# Designing a minibinder for the thioesterase YigI

The target is the medium/long-chain acyl-CoA thioesterase YigI.

Target sequence: MENTQRADRILTLEEARRFIGEVFVYHMPFNQLLGLELIRFEQDYAELQFHHQEKLVGNMAQKILHGGAIASILDVAGGLVCTGSILAAMETITVEEMKKRLPTIGTIDLRIDYLRPGRGEVFTASSNVIRAGNKVSVARIELHNENQVHIASAMGTYLVG

Starting binder: GKDIKFSEEEVEDLAEKLRKAGERQLALFPNDDENSKDRRAFRRFIDEVEKNRGKMTSKTLKKLFKEFAEESDVDGMVLIFEFLIDQLIKENQ

Here is the predicted structure of the unmutated complex.
């Protein structure tokens, strides 16, 4: 029987993205509060989904998503896609290296255009890498509901190195 | 290091996190079915964590995890479980 050393194993990009996506979306306490689901996570694209929840409402009379909830969701999507983009630039991806890199990721700037009221039952945040730098990366993030109503658009700048 | 004793509530929370994460990782594995080796290792590990919820310590948890990691070939699941266990340990230091 052959011995396997997981701590030293070189991960594929697919394995690394699965690890990062799982941690980012499902195992960070604040992101758990948002009720996010990871739908797609590819080299330069990420897609998160969440459902209407009373705790995410800002305008209670009209049951419209809180602007802060929208901002938080856009930030998660932007941070995720930028984190994933640096994996492709790494010569070697190991468990130890990912454990070192994940805590260093942070939002530098997030600018949001609130285009339409956040009405709907199912919301999708999609993010694309605009620029993948060694230390700083930029993403565009969009929020739509189940009827493809464009609720918000954002540009995010993230520390990645 | 110091052996940390976890509350029953902390262990129950960990077990639920492990269960959900394991199901997500196993669903990505091509040969996943109810009788697969990795599914059995997963269920055994969760059962052991739950059985020990009233007396779980960091030393016991690491031992149980090591036994699980030796049985499982699903690297994504093993990595996530290690992350979750480390997170719990750090929160108690």
């Amino acid at each position: 029987m052959e011995n396997t050393q997981r701590a030293d194993r070189i991960l594929t990009l697919e394995e690394a993205r699965r690890f990062i996506g799982e941690v980012f979306v499902y195992h960070m306490p604040f992101n758990q509060l948002l009720g996010l689901e990871l739908i797609r996570f590819e080299q330069d694209y990420a897609e998160l989904q969440f459902h209407h929840q009373e705790k995410l409402v800002g305008n209670m009379a009209q049951k419209i998503l809180h602007g802060g909830a929208i901002a938080s969701i856009l930030d998660v999507a932007g941070g995720l896609v930028c984190t994933g983009s640096i994996l492709a630039a790494m010569e070697t991806i190991t468990v130890e290296e990912m454990k070192k890199r994940l805590p260093t990721i942070g939002t530098i700037d997030l600018r949001i255009d609130y285009l339409r009221p956040g009405r709907g039952e199912v919301f999708t945040a999609s993010s694309n890498v605009i620029r993948a730098g060694n230390k700083v990366s930029v993403a565009r993030i969009e929020l739509h509901n189940e009827n493809q109503v464009h609720i918000a658009s954002a540009m995010g700048t993230y520390l990645v190195g | 290091g110091k052996d940390i004793k976890f509350s029953e509530e902390e262990v129950e929370d960990l077990a639920e996190k492990l269960r959900k994460a394991g199901e997500r990782q196993l669903a990505l594995f091509p040969n996943d079915d109810e009788n697969s080796k990795d599914r059995r290792a997963f269920r055994r590990f969760i059962d052991e964590v739950e059985k020990n919820r009233g007396k779980m310590t960091s030393k016991t948890l690491k031992k149980l995890f090591k036994e699980f990691a030796e049985e499982s070939d699903v690297d994504g699941m093993v990595l996530i479980f290690e992350f979750l266990i480390d997170q719990l340990i750090k929160e108690n230091q």

All structures and binding outcomes here are computed predictions, with no experiment behind them.

## Helix 4 beside the target's L11

What does L79→A, in the binder's helix 4, do?

Result: Predicted binding is stronger, and this design becomes the incumbent, the one to build on and compare against. Leucine touches the target's L11, F19 and V95, while alanine keeps only F19. A smaller side chain may let the helix settle closer, as binder V78 now reaches target R9.

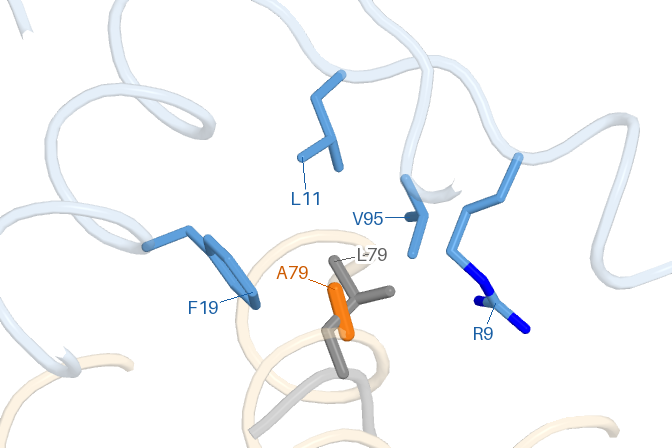
L79→A near target R9, L11, F19 and V95, with the old side chain gray, the new one orange and target residues blue. In every panel, a dashed line is a polar contact in that particular model; a bond that most other predictions lack is treated as absent in the text.

How does G76→S, one turn earlier, fare?

Result: The change is predicted to be beneficial and is kept. Glycine only grazes the target's L11 and E15, whereas serine rests against its E15 and R18. A small hydroxyl group plausibly suits these charged neighbours.

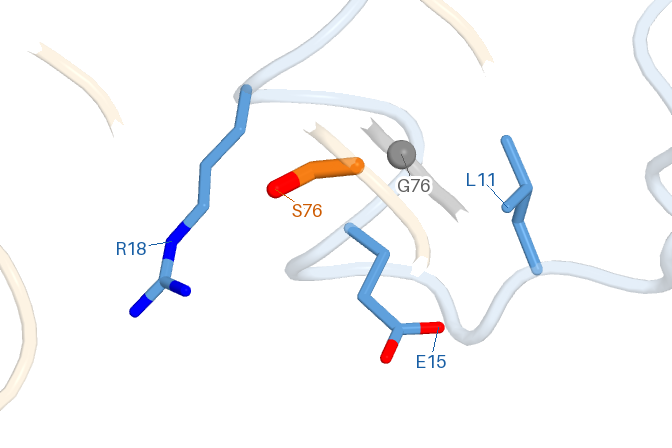
G76→S with target L11, E15 and R18.

## The binder's helices 2 and 3

What follows from K62→F in helix 3?

Result: It is predicted to be neutral, so the incumbent stays. Lysine has no lasting contact with YigI, and the ring merely brushes target R6, apparently too little to matter.

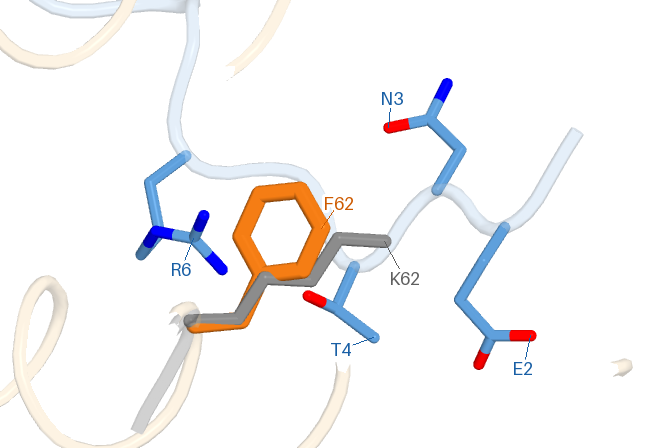
K62→F with target E2, N3, T4 and R6.

And R40→K, in helix 2?

Result: The change is predicted to be tolerated, but is not adopted. The positive charge is preserved, and neither side chain engages the target. A few contacts disappear elsewhere without evident cost.

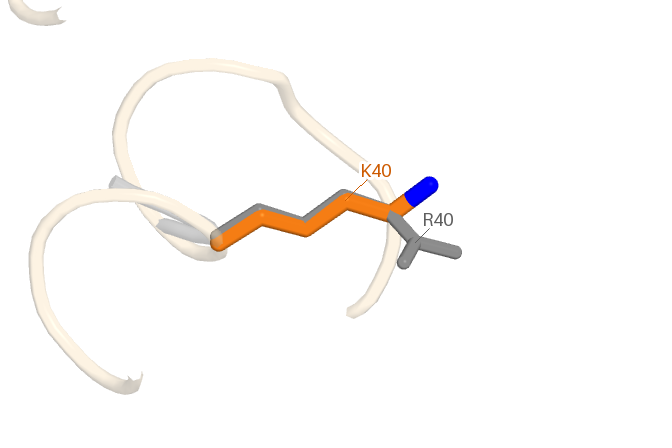
R40→K, with no target residue close enough to draw.

## Helices 3 and 4 opposite the target's R9 and F19

What happens when I80→Y and K90→H enter helix 4 together?

Result: Predicted binding is weaker than the incumbent's. Tyrosine retains isoleucine's contacts with target F19 and E22 and adds V23, while position 90 stays out of contact. Binder K17 and A21, however, lose the target's H27 and E22, respectively. The larger ring may displace them, though the two changes cannot be separated.

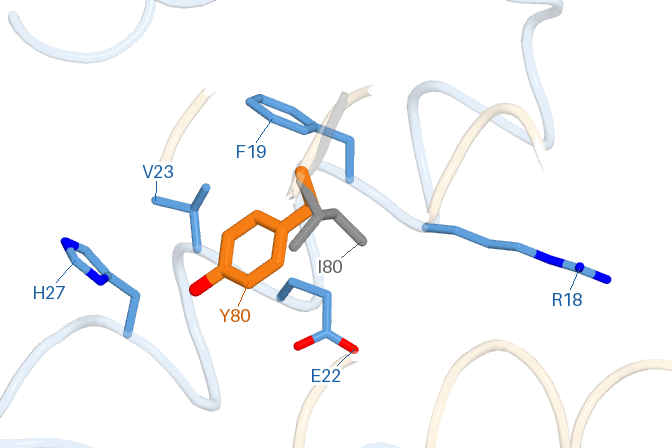
I80→Y with target R18, F19, E22, V23 and H27.

How about A69→Q in helix 3, paired with A79→Y?

Result: The pair is predicted to be severely damaging. Binder A69's backbone hydrogen bond to target R9 gives way to a glancing contact with R6. Tyrosine reaches target L11, F19 and V95, but the binder moves, and its S76 and V78 lose target E15 and R9. Crowding at 79 is one possible cause.

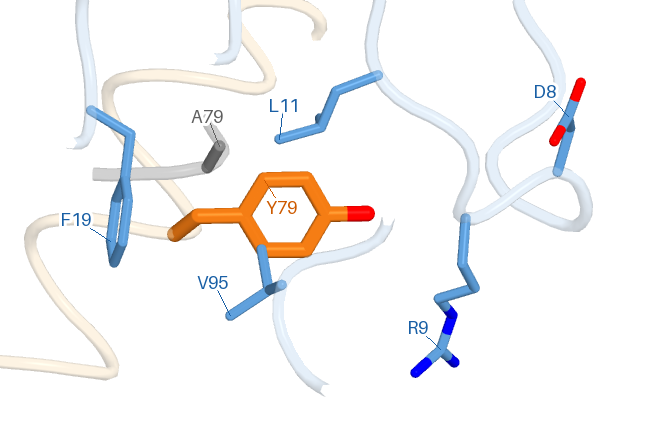
A79→Y with target D8, R9, L11, F19 and V95.

What if the same positions take A69→R and A79→L?

Result: This design is predicted to be deleterious, so both alanines remain. Arginine skims target E2, N3 and R6 and forfeits the bond to R9. Leucine regains target V95, yet the binder again moves. This fits a preference for a small residue at 79, although position 69 may share the blame.

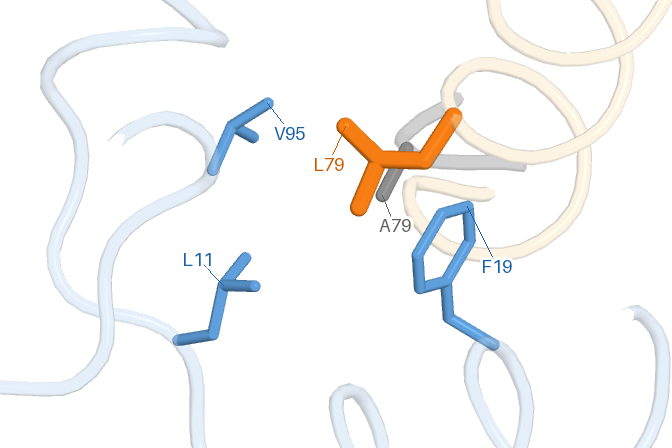
A79→L with target L11, F19 and V95.

## The binder's loops and the middle of helix 4

What is the effect of K2→W, near the binder's N-terminus?

Result: Weaker binding is predicted. Neither residue holds a contact with the target. Binder L28 loses target R18 as binder Q25 and F29 pick it up, but the contacts do not explain how position 2 acts.

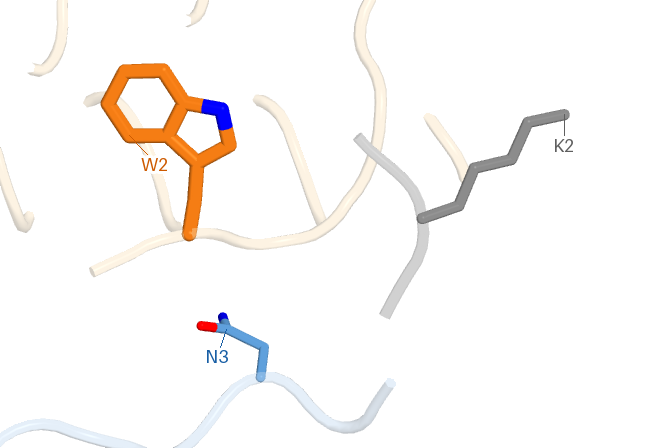
K2→W near target N3, with the old binder laid onto the new pose.

Does L84→F in helix 4 make a difference?

Result: It is predicted to be damaging. Both side chains lie against target H27, and binder F83 even gains target K99, so the contacts offer no clear reason.

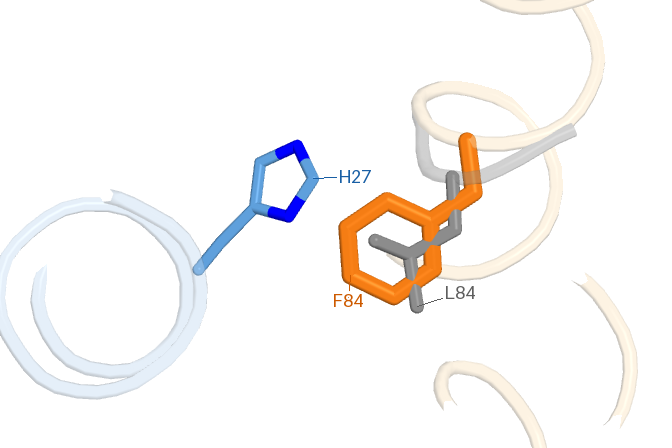
L84→F with target H27.

Where does the loop change F29→W lead?

Result: Predicted binding weakens. Tryptophan leans on target R18, which phenylalanine scarcely reaches, but the binder repositions and its A69 loses the hydrogen bond to target R9. The local gain may not repay that disturbance.

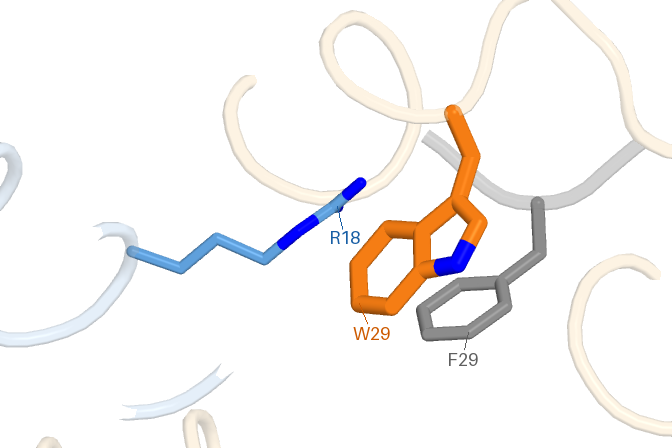
F29→W with target R18.

What comes of F83→E in helix 4?

Result: The change is predicted to be highly deleterious. Phenylalanine covers the target's F19 and V23. Glutamate still touches F19 and forms a salt bridge with target K99, but gives up V23. A charge pair seems a poor replacement for hydrophobic packing here.

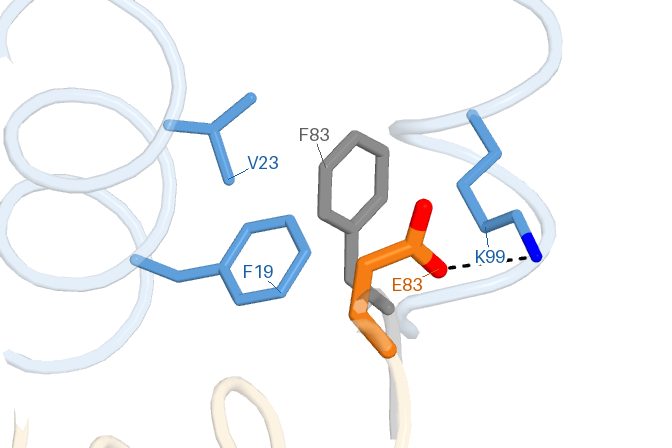
F83→E with target F19, V23 and K99.

Back at the binder's N-terminus, how does K2→A compare?

Result: It is predicted to be damaging, and the incumbent stands. Alanine, like lysine, does not engage the target, and contacts around target R18 rearrange again. Both replacements remove a positive charge, but no direct contact accounts for the loss.

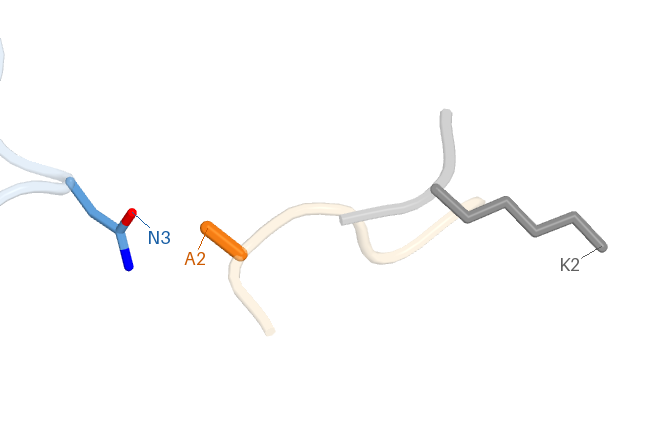
K2→A near target N3, with the old binder superimposed on the new pose.

## Helix 1, helix 4 and the adjoining loop

What do Q25→L in helix 1 and I80→T in helix 4 do together?

Result: The pair is predicted to be advantageous and gives the new incumbent. Leucine settles against target R18 and E22, which glutamine only brushes. Threonine keeps target E22 but releases F19, and binder L28 gains a backbone hydrogen bond to target R18. Leucine may suit the carbon stems of the charged side chains, and threonine may ease crowding, but neither change is tested alone.

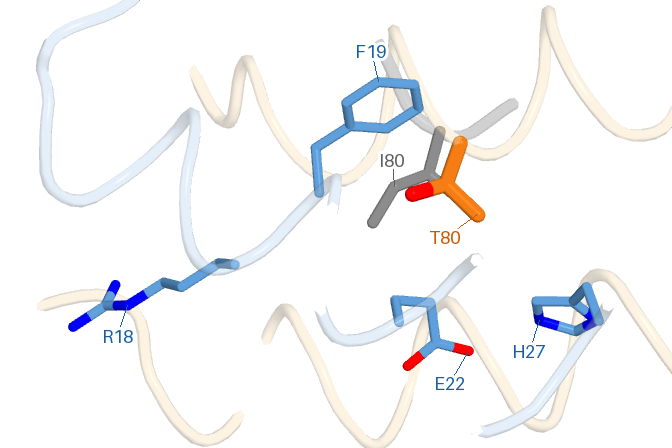
I80→T with target R18, F19, E22 and H27.

How does this incumbent respond to F83→S?

Result: Predicted binding is far weaker. Serine touches target F19 but not V23. Since both a charged and an uncharged polar residue do badly here, the missing ring is the likely cause.

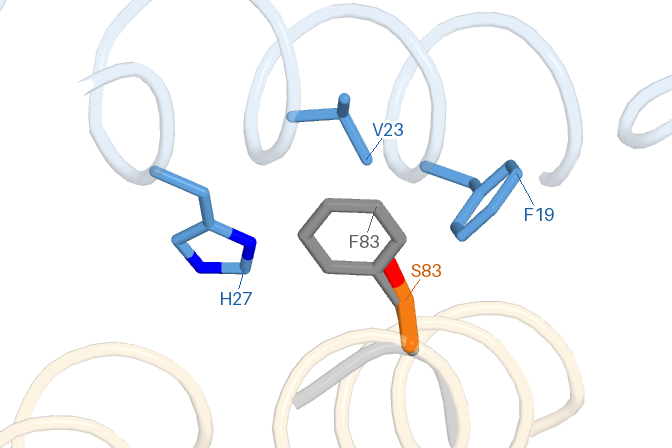
F83→S with target F19, V23 and H27.

What about D73→S, in the loop before helix 4?

Result: The change is predicted to be neutral and is not kept. Neither residue makes a persistent contact with the target.

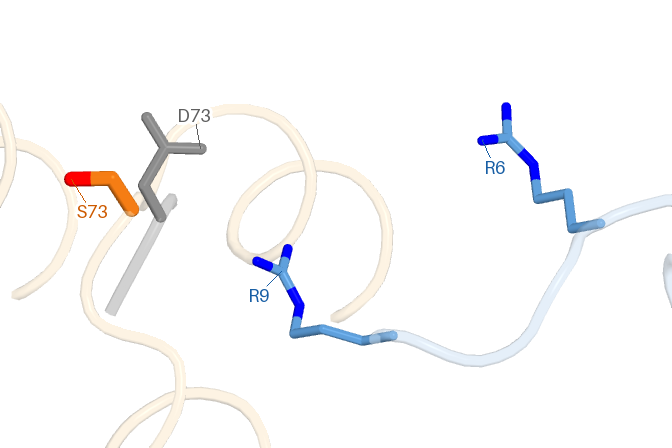
D73→S with target R6 and R9.

## The interface as a whole

The best design carries L79→A, G76→S, Q25→L and I80→T. Its interface is modelled with confidence, and its predicted binding is far stronger than the starting binder's.

Final binder: GKDIKFSEEEVEDLAEKLRKAGERLLALFPNDDENSKDRRAFRRFIDEVEKNRGKMTSKTLKKLFKEFAEESDVDSMVATFEFLIDQLIKENQ

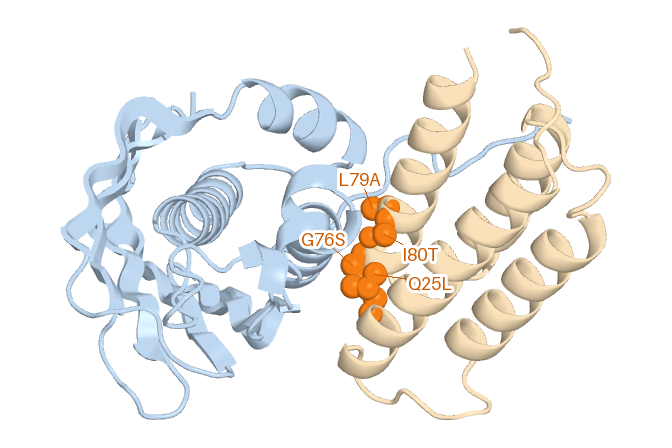
The final complex, with the target pale blue, the binder pale orange and side chains that differ from the start as orange spheres.

The predictions favor a large hydrophobic residue at binder position 83, where phenylalanine covers target F19 and V23. Earlier in helix 4 they favor small side chains: alanine at 79 against target F19, and serine at 76, which in the final model hydrogen bonds to target E15. Leucine at 25 and threonine at 80 are favored as a pair near target R18 and E22.

Around this core, binder R24, D75 and D86 form salt bridges with target E22, R9 and K99, respectively, though no design tests them. Binder A69 makes a backbone hydrogen bond to target R9, and binder L84 meets target H27.

The predictions argue against polar residues at 83, larger side chains at 29 and 84, replacing binder K2, and probably bulk at 79 and 80. They favor a compact fit along helix 4 over side chains that simply touch more of the target.